# Shaping a nanobody against a RelE/ParE family toxin

A phenylalanine on the toxin's C-terminal helix is the landmark of this site. Around it lie more hydrophobic side chains, several acidic ones, and a pair of prolines from near the N-terminus. The target is a type II toxin-antitoxin system RelE/ParE family toxin from Lactobacillales, possibly one domain of it, and the binder is a nanobody.

Target sequence: MTSNEEKNLTFLYPPAFDKEWKKCGLTQSDKEEMESLLSHFNQQENHIGRPYLGDTIQKTGGAIKLRFSPESSKKGKSGSYRIIYFIALENTYAFLDVYPKSAKESLTDRDKKEIKQFITDFKKITKKGAN

Starting nanobody: QVKLEESGGGSVQTGGSLRLTCAASGRTRYLLAMGWFRQAPGKEREFVSGIELSSGSAGYADSVKGRFTISRDNAKNTVDLQMNSLKPEDTAIYYCAASITLYNLSSASMYEYWGQGTQVTVSS

Computed backbone of the complex, before any changes:
């Protein structure tokens, strides 16, 4: 018997994100670790303000930057990554980009505009995030 | 914007084969699915086939199951529709479509981006 508030998170990975994930040297085990971090935070923070992990990126319409240091990186020289994602619907996490900390300090205005257009389009097509 | 360009349409006799290709260009970074729809004169546009780009999981309309096969090549941002055992009833304009969601991919309303279409004509 499931509870009336059993939350199943949906993670959407465009092939371009998976390509960048692989380019970063990140594995499926690292991806599962990231999913666990997001799931754990979501369950513990549902009653407080903005229950998401990371920092909102201005001028994107709601994209979030997560600082990610997987256990596998303890043995490497690159210790930290940035993951760009968006929470579209209840329980839906859409992943937009991933890169090592050393590759970018911040997103460009062009990146932010492109992400904003995506988020706008996503909300229109799903009819759940409008406004 | 995402631009979709179909190719491979044409005329073929009943029982023949055609292979359609759809190439996506532009802001393809966030695409999650692609599919094919078709519209015959005097009829409503109907779902033919769709594919989830990450998993390769594919779906088909009942009228084409066993005859059509959809496949994708993420390195090239293309999707192919191999159409075998063609029938006159398959005559239509075939449209490629792309989605940034995985929600109800047999519904045309879930596709944000559309190609201009390619004619397929199957003669008796």
């Amino acid at each position: 018997m499931t509870s009336n508030e059993e939350k199943n998170l949906t993670f959407l990975y465009p092939p371009a994100f998976d390509k960048e994930w692989k380019k970063c040297g990140l594995t499926q085990s690292d991806k599962e670790e990231m999913e666990s971090l997001l799931s754990h935070f979501n369950q513990q923070e549902n009653h407080i303000g903005r229950p998401y992990l990371g920092d909102t990126i201005q001028k994107t319409g709601g994209a979030i930057k997560l600082r990610f240091s997987p256990e596998s990186s303890k043995k490497g020289k690159s210790g930290s990554y940035r993951i760009i994602y968006f929470i579209a619907l209840e329980n839906t996490y859409a992943f937009l980009d991933v890169y090592p900390k050393s590759a970018k300090e911040s997103l460009t205005d062009r990146d932010k505009k492109e992400i904003k257009q995506f988020i706008t389009d996503f909300k229109k097509i799903t009819k759940k995030g409008a406004n | 914007q995402v631009k979709l360009e179909e190719s491979g349409g044409g005329s073929v006799q009943t029982g023949g084969s055609l292979r359609l290709t759809c190439a996506a260009s532009g802001r393809t970074r966030y695409l999650l699915a692609m599919g094919w729809f078709r519209q015959a004169p005097g009829k409503e546009r109907e779902f033919v086939s769709g594919i989830e780009l990450s998993s390769g999981s594919a779906g088909y309309a009942d009228s084409v199951k066993g005859r059509f096969t959809i496949s994708r090549d993420n390195a090239k941002n293309t999707v192919d529709l191999q159409m075998n055992s063609l029938k006159p009833e398959d005559t239509a304009i075939y449209y490629c479509a792309a989605s940034i969601t995985l929600y109800n991919l047999s519904s045309a309303s879930m596709y944000e981006y559309w190609g201009q279409g390619t004619q397929v004509t199957v003669s008796s």

Every structure and outcome here is a computed prediction, untested by experiment. Numbering runs sequentially along each chain, not by an antibody scheme. Each round swaps nanobody residues in the current lead, the best design so far.

## Round 1

Arg27 in CDR1 goes to Gln, and Met110 in CDR3 to Tyr. The arginine rests against the toxin's Glu114, the methionine against its Ile125. The pair is expected to make little difference, so the lead stands. Gln27 only grazes Glu114, while Tyr110 hydrogen-bonds to the target's Gly129 backbone and the binder's Gln1 picks up target Gln117. Gains and losses may cancel.

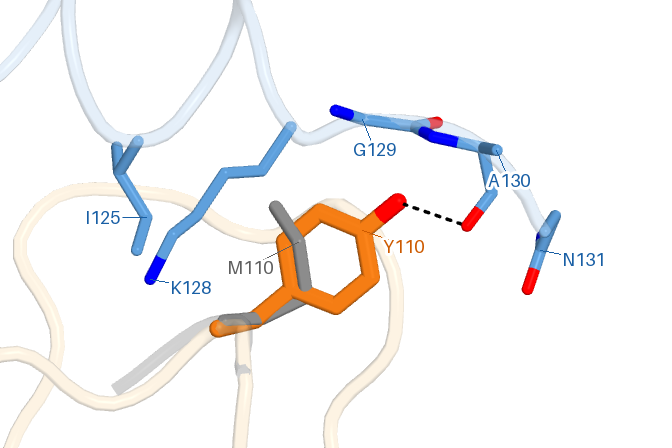
Met110 to Tyr near Ile125 and Gly129, with the old side chain gray, the new one orange and target residues blue. Throughout, dashed lines are the polar contacts of just the one model drawn; the text follows the consensus of the predictions, so the two can differ.

## Round 2

CDR3 takes Tyr111 to Trp and Tyr113 to His. Tyr111 brushes target Ile125, and Tyr113 hydrogen-bonds to target Asp121. The prediction hardly moves, and neither swap is kept. Both new rings lack a steady contact, suggesting that the hydrogen bond is dispensable here.

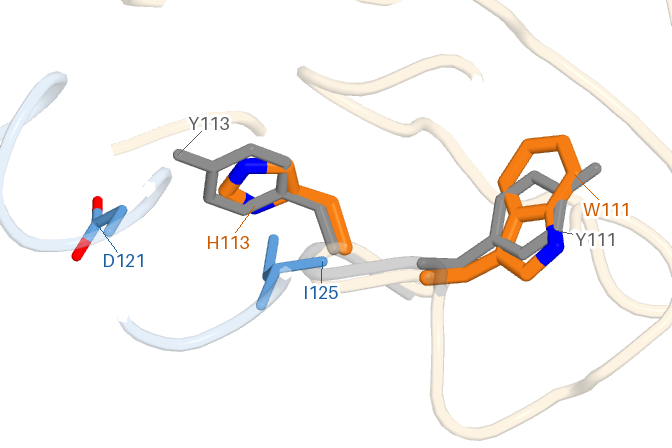
Tyr111 to Trp and Tyr113 to His, beside target Asp121 and Ile125.

## Round 3

In CDR1, Tyr30 goes to Val and Leu31 to Phe. The tyrosine lies against the toxin's Leu96 and Phe118, while the leucine skims its Pro14 and Pro15. This is expected to hurt badly, and the nanobody no longer has a reliable placement. Valine may be too small for the tyrosine's space, or phenylalanine too bulky beside the prolines.

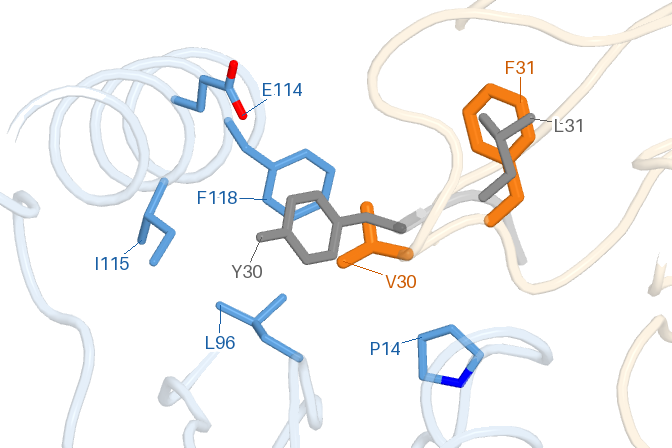
Tyr30 to Val and Leu31 to Phe, with target Pro14, Leu96 and Phe118.

## Round 4

Tyr30 alone goes to Leu, replacing the ring that meets target Leu96 and Phe118. Again the swap is expected to hurt severely, leaving the binding mode uncertain. Hydrophobicity alone seems insufficient: this patch probably needs the reach and flat face of an aromatic ring.

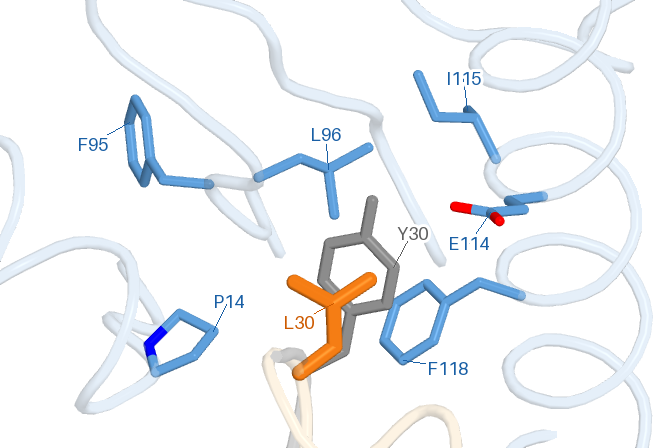
Tyr30 to Leu among target Phe95, Leu96, Ile115 and Phe118.

## Round 5

Ile100 goes to Phe and Met110 to Val, both in CDR3. Ile100 nestles against the target helix at Phe118, Asp121, Phe122 and Ile125, and Met110 also covers Ile125. The combination is expected to hurt and is dropped. Phe100 keeps Phe118 and Asp121 but misses Phe122 and Ile125, and Val110 scarcely reaches the helix. Thinner hydrophobic coverage, from either swap, is the likely cost.

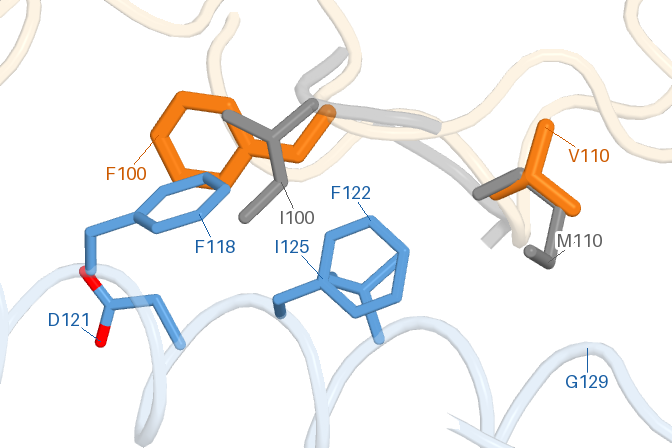
Ile100 to Phe and Met110 to Val along target Phe118, Phe122 and Ile125.

## Round 6

Leu53 in CDR2, which sits on the toxin's Pro15, goes to Ser. This single swap is expected to hurt a great deal, and no trustworthy pose remains. Proline offers a nonpolar ring that leucine can cover and a small polar serine presumably cannot.

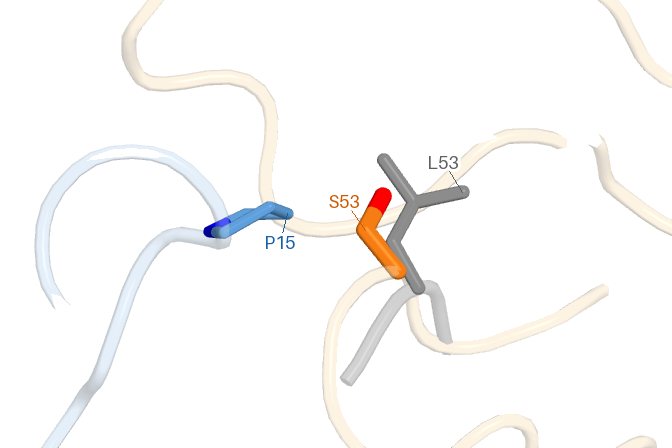
Leu53 to Ser, facing target Pro15.

## Round 7

Arg29 in CDR1 goes to Lys. The arginine touches target Ala16, hydrogen-bonds to the Leu96 backbone and forms a salt bridge with Asp97. The expected effect is neutral, so arginine stays. Lys29 pairs with target Glu114 instead, and one acidic partner apparently serves about as well as another.

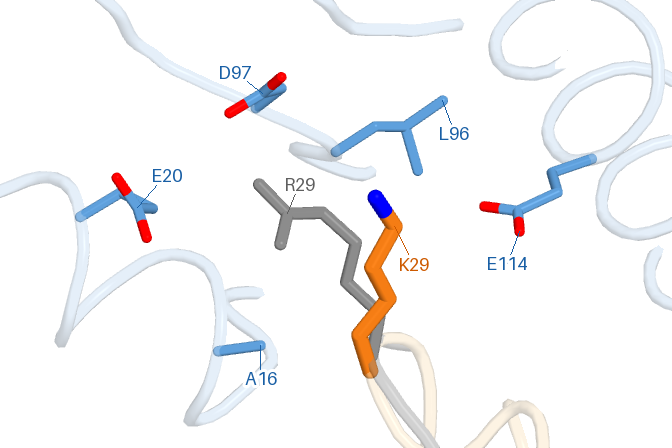
Arg29 to Lys, with target Ala16, Leu96, Asp97 and Glu114.

## Round 8

Arg27, lying against target Glu114, goes to Lys. No real change is predicted, and the lead holds. Lys27 makes a salt bridge with that glutamate, but such pairs often gain little, because both charges must shed water.

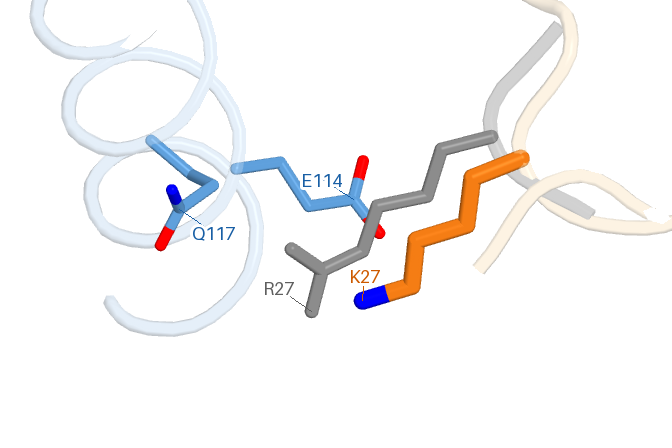
Arg27 to Lys near target Glu114 and Gln117.

## Round 9

Ser54 in CDR2 goes to Asn, and Ile100 to Thr. The serine hydrogen-bonds to target Asp18, and the isoleucine spans the helix from Phe118 to Ile125. Together they are expected to hurt, and both are discarded. Asn54 keeps Asp18 and adds the target's Pro15 and Tyr13 backbone. Thr100, however, holds only Phe118, and binder Met110 slips off Ile125. The lost helix packing looks the likelier cause.

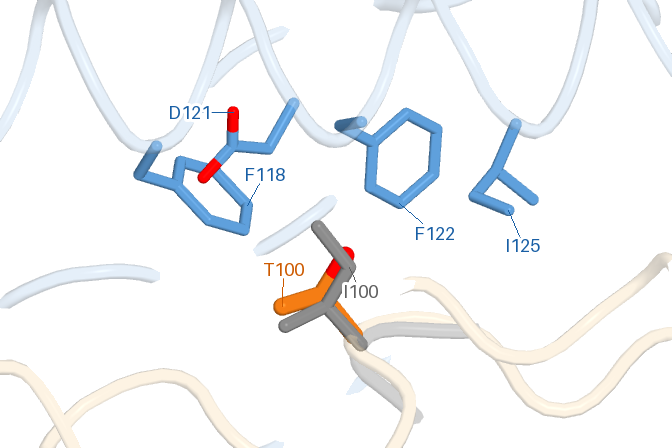
Ile100 to Thr against target Phe118, Asp121, Phe122 and Ile125.

## Round 10

Arg29 goes to Pro and Ser54 to Ala. The arginine engages target Ala16, Leu96 and Asp97, and the serine bonds to Asp18. These swaps are expected to hurt heavily, with the complex no longer confidently placed. Neither new side chain can hydrogen-bond, and proline may also distort CDR1, but their shares cannot be separated.

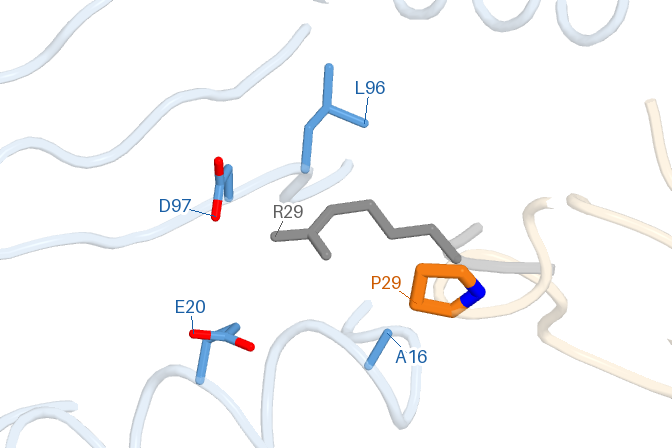
Arg29 to Pro, overlaid on the lead's pose near target Ala16, Leu96 and Asp97.

## Round 11

Glu112 in CDR3 goes to Ala. The glutamate sits close to the toxin's Asp121, which is also negative. The swap is expected to help, and this design becomes the current lead. Ala112 settles on target Ile125, and binder Leu32 gains contact with Tyr13. Relief of charge repulsion is the natural explanation, perhaps aided by the new nonpolar contact.

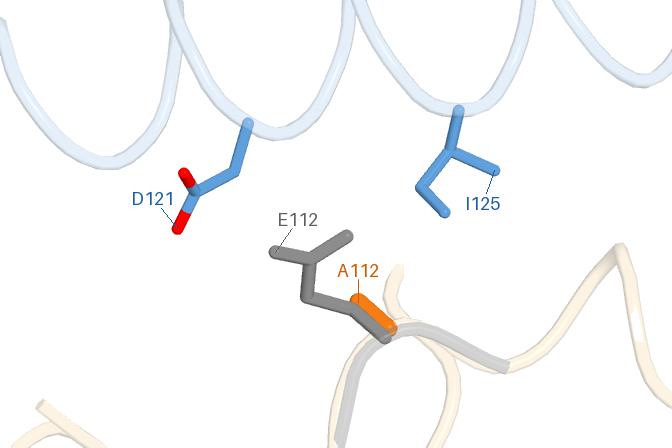
Glu112 to Ala beside target Asp121 and Ile125.

## Round 12

Tyr30 goes to Trp and Ser54 to Asn. The tyrosine covers target Leu96 and Phe118, and the serine bonds to Asp18. The pair is expected to help, and both join Ala112 in the lead.

Trp30 keeps the tyrosine's partners, extends to Pro14, Glu114 and Ile115, and hydrogen-bonds to the Leu96 backbone. Asn54 again engages Tyr13, Pro15 and Asp18. Nearby, binder Arg27 reaches Phe118, while Arg29 leaves Ala16 and pairs with Glu114. A larger ring filling the patch fits the earlier losses with valine and leucine, though asparagine may share the credit.

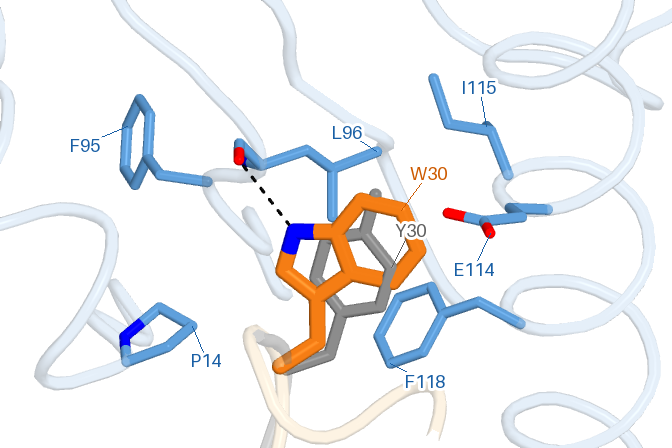
Tyr30 to Trp among target Pro14, Leu96, Glu114, Ile115 and Phe118.

## Round 13

In CDR1, Arg27 goes to Lys and Leu32 to Val. By now Arg27 lies along target Glu114, Gln117 and Phe118 and forms a salt bridge with Asp121, while Leu32 touches Leu12 and Pro14. The change is expected to hurt, so the lead is retained. Lys27 keeps only Glu114, Val32 loses Leu12, and neighboring contacts shift. Lysine was harmless in round 8, so either valine is too short or the arginine matters more in this setting.

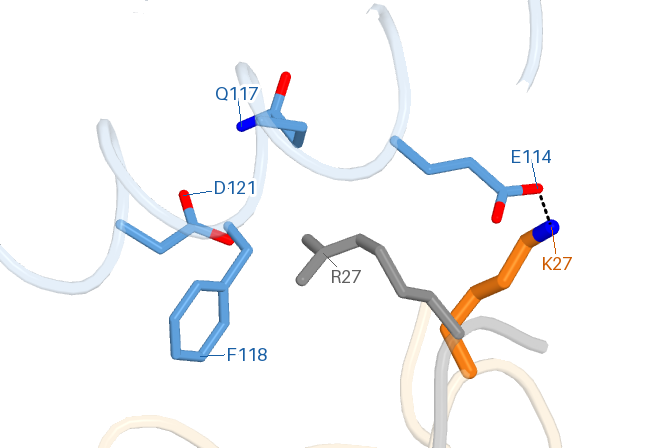
Arg27 to Lys, with target Glu114, Gln117, Phe118 and Asp121.

## Round 14

Asn54 goes to Asp, and Leu102 in CDR3 to Lys. The asparagine bonds to target Asp18 and the Tyr13 backbone, and the leucine rests on Leu12. These charged replacements are expected to hurt, and neither is kept. Both make only glancing contact. Aspartate lacks the amide's hydrogen-bond donor and may be repelled by Asp18, while lysine is a poor partner for a leucine. Either could explain the drop.

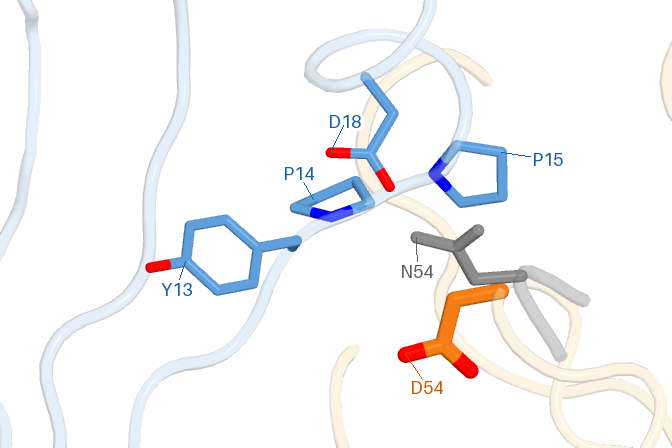
Asn54 to Asp near target Tyr13, Pro15 and Asp18.

## Round 15

CDR3 takes Ser106 to Thr and Tyr111 to Trp. The serine has no lasting target contact, and the tyrosine just brushes Ile125. This pair is expected to help, and both enter the lead. The new residues touch the toxin no more than the old, so their contacts do not explain the gain. Binder Tyr103 now meets target Leu89, which may reflect a subtle shift in the loop.

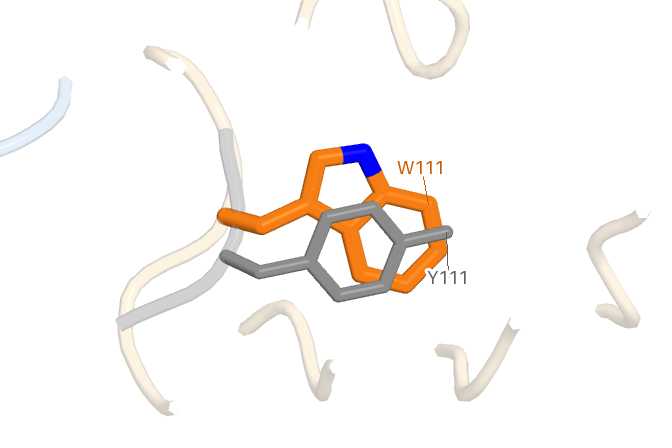
Tyr111 to Trp, with no target residue near enough to draw.

## Round 16

Leu31 and Ala112 both go to Ile. Leu31 skims the toxin's Pro14 and Pro15, and Ala112 sits on its Ile125. The swaps are expected to hurt and are set aside. Ile31 remains peripheral, but Ile112 lies against Asp121 instead of Ile125. Binder Trp30, Tyr103 and Tyr113 also lose packing, so extra bulk at 112 may be nudging the nanobody out of position.

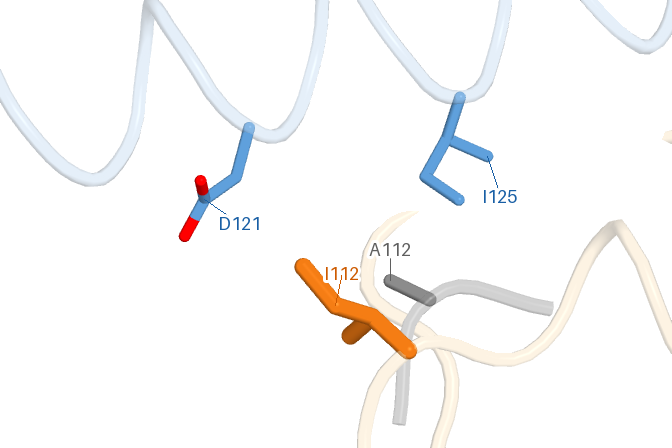
Ala112 to Ile beside target Asp121 and Ile125.

## Round 17

Leu32 goes to His and Ile100 to Met. Leu32 contacts target Leu12 and Pro14, and Ile100 now contacts Phe118, Asp121 and Phe122. The pair is expected to hurt sharply, leaving the lead unchanged. His32 actually adds Tyr13 and Met100 adds Ile125, although binder Trp30 loses Pro14 and Tyr113 loosens from Asp121. Contacts alone explain so large a fall poorly. Burying a polar histidine or ordering a flexible methionine may be costly.

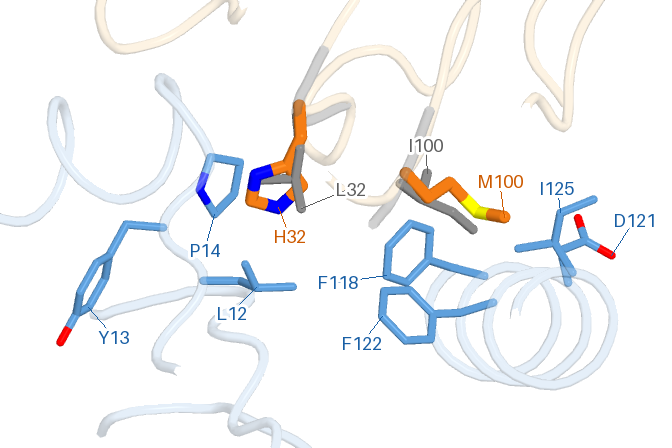
Leu32 to His and Ile100 to Met, with target Leu12, Pro14, Phe118 and Phe122.

## What this target wants

The best design is the lead from round 15, carrying Tyr30 to Trp, Ser54 to Asn, Ser106 to Thr, Tyr111 to Trp and Glu112 to Ala. It is predicted to be far better than the start, with a confidently modelled interface.

Final nanobody: QVKLEESGGGSVQTGGSLRLTCAASGRTRWLLAMGWFRQAPGKEREFVSGIELNSGSAGYADSVKGRFTISRDNAKNTVDLQMNSLKPEDTAIYYCAASITLYNLTSASMWAYWGQGTQVTVSS

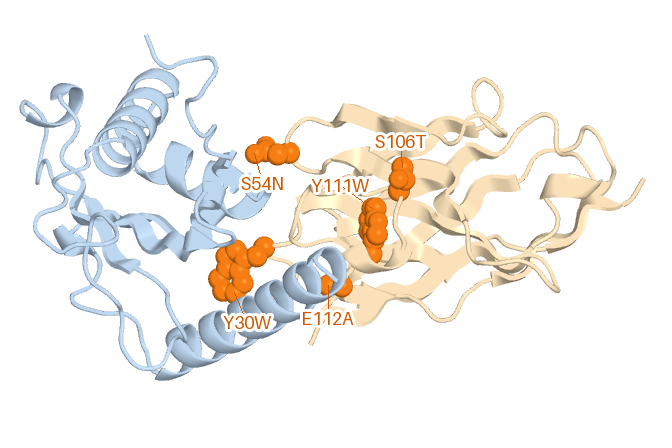
The final complex, with the target pale blue, the binder pale orange and side chains that differ from the start as orange spheres.

The predictions favor a large aromatic at binder position 30, against the toxin's Leu96 and Phe118, and a leucine at 53 over its Pro15. They also favor a small, uncharged residue at 112, near target Asp121. Single swaps support all three points.

Paired swaps give softer evidence for keeping Ile100 on target Phe118 and Phe122, Leu32 and Leu102 on target Leu12, and a neutral hydrogen-bond donor at 54 facing Asp18. Binder positions 27 and 29 initially tolerate lysine, though arginine at 27 reaches more of the helix in the final complex.

The changes to avoid, on these predictions, are shrinking the hydrophobic anchors, putting polar or charged groups on the nonpolar patches, and placing acids beside the toxin's Asp18 or Asp121.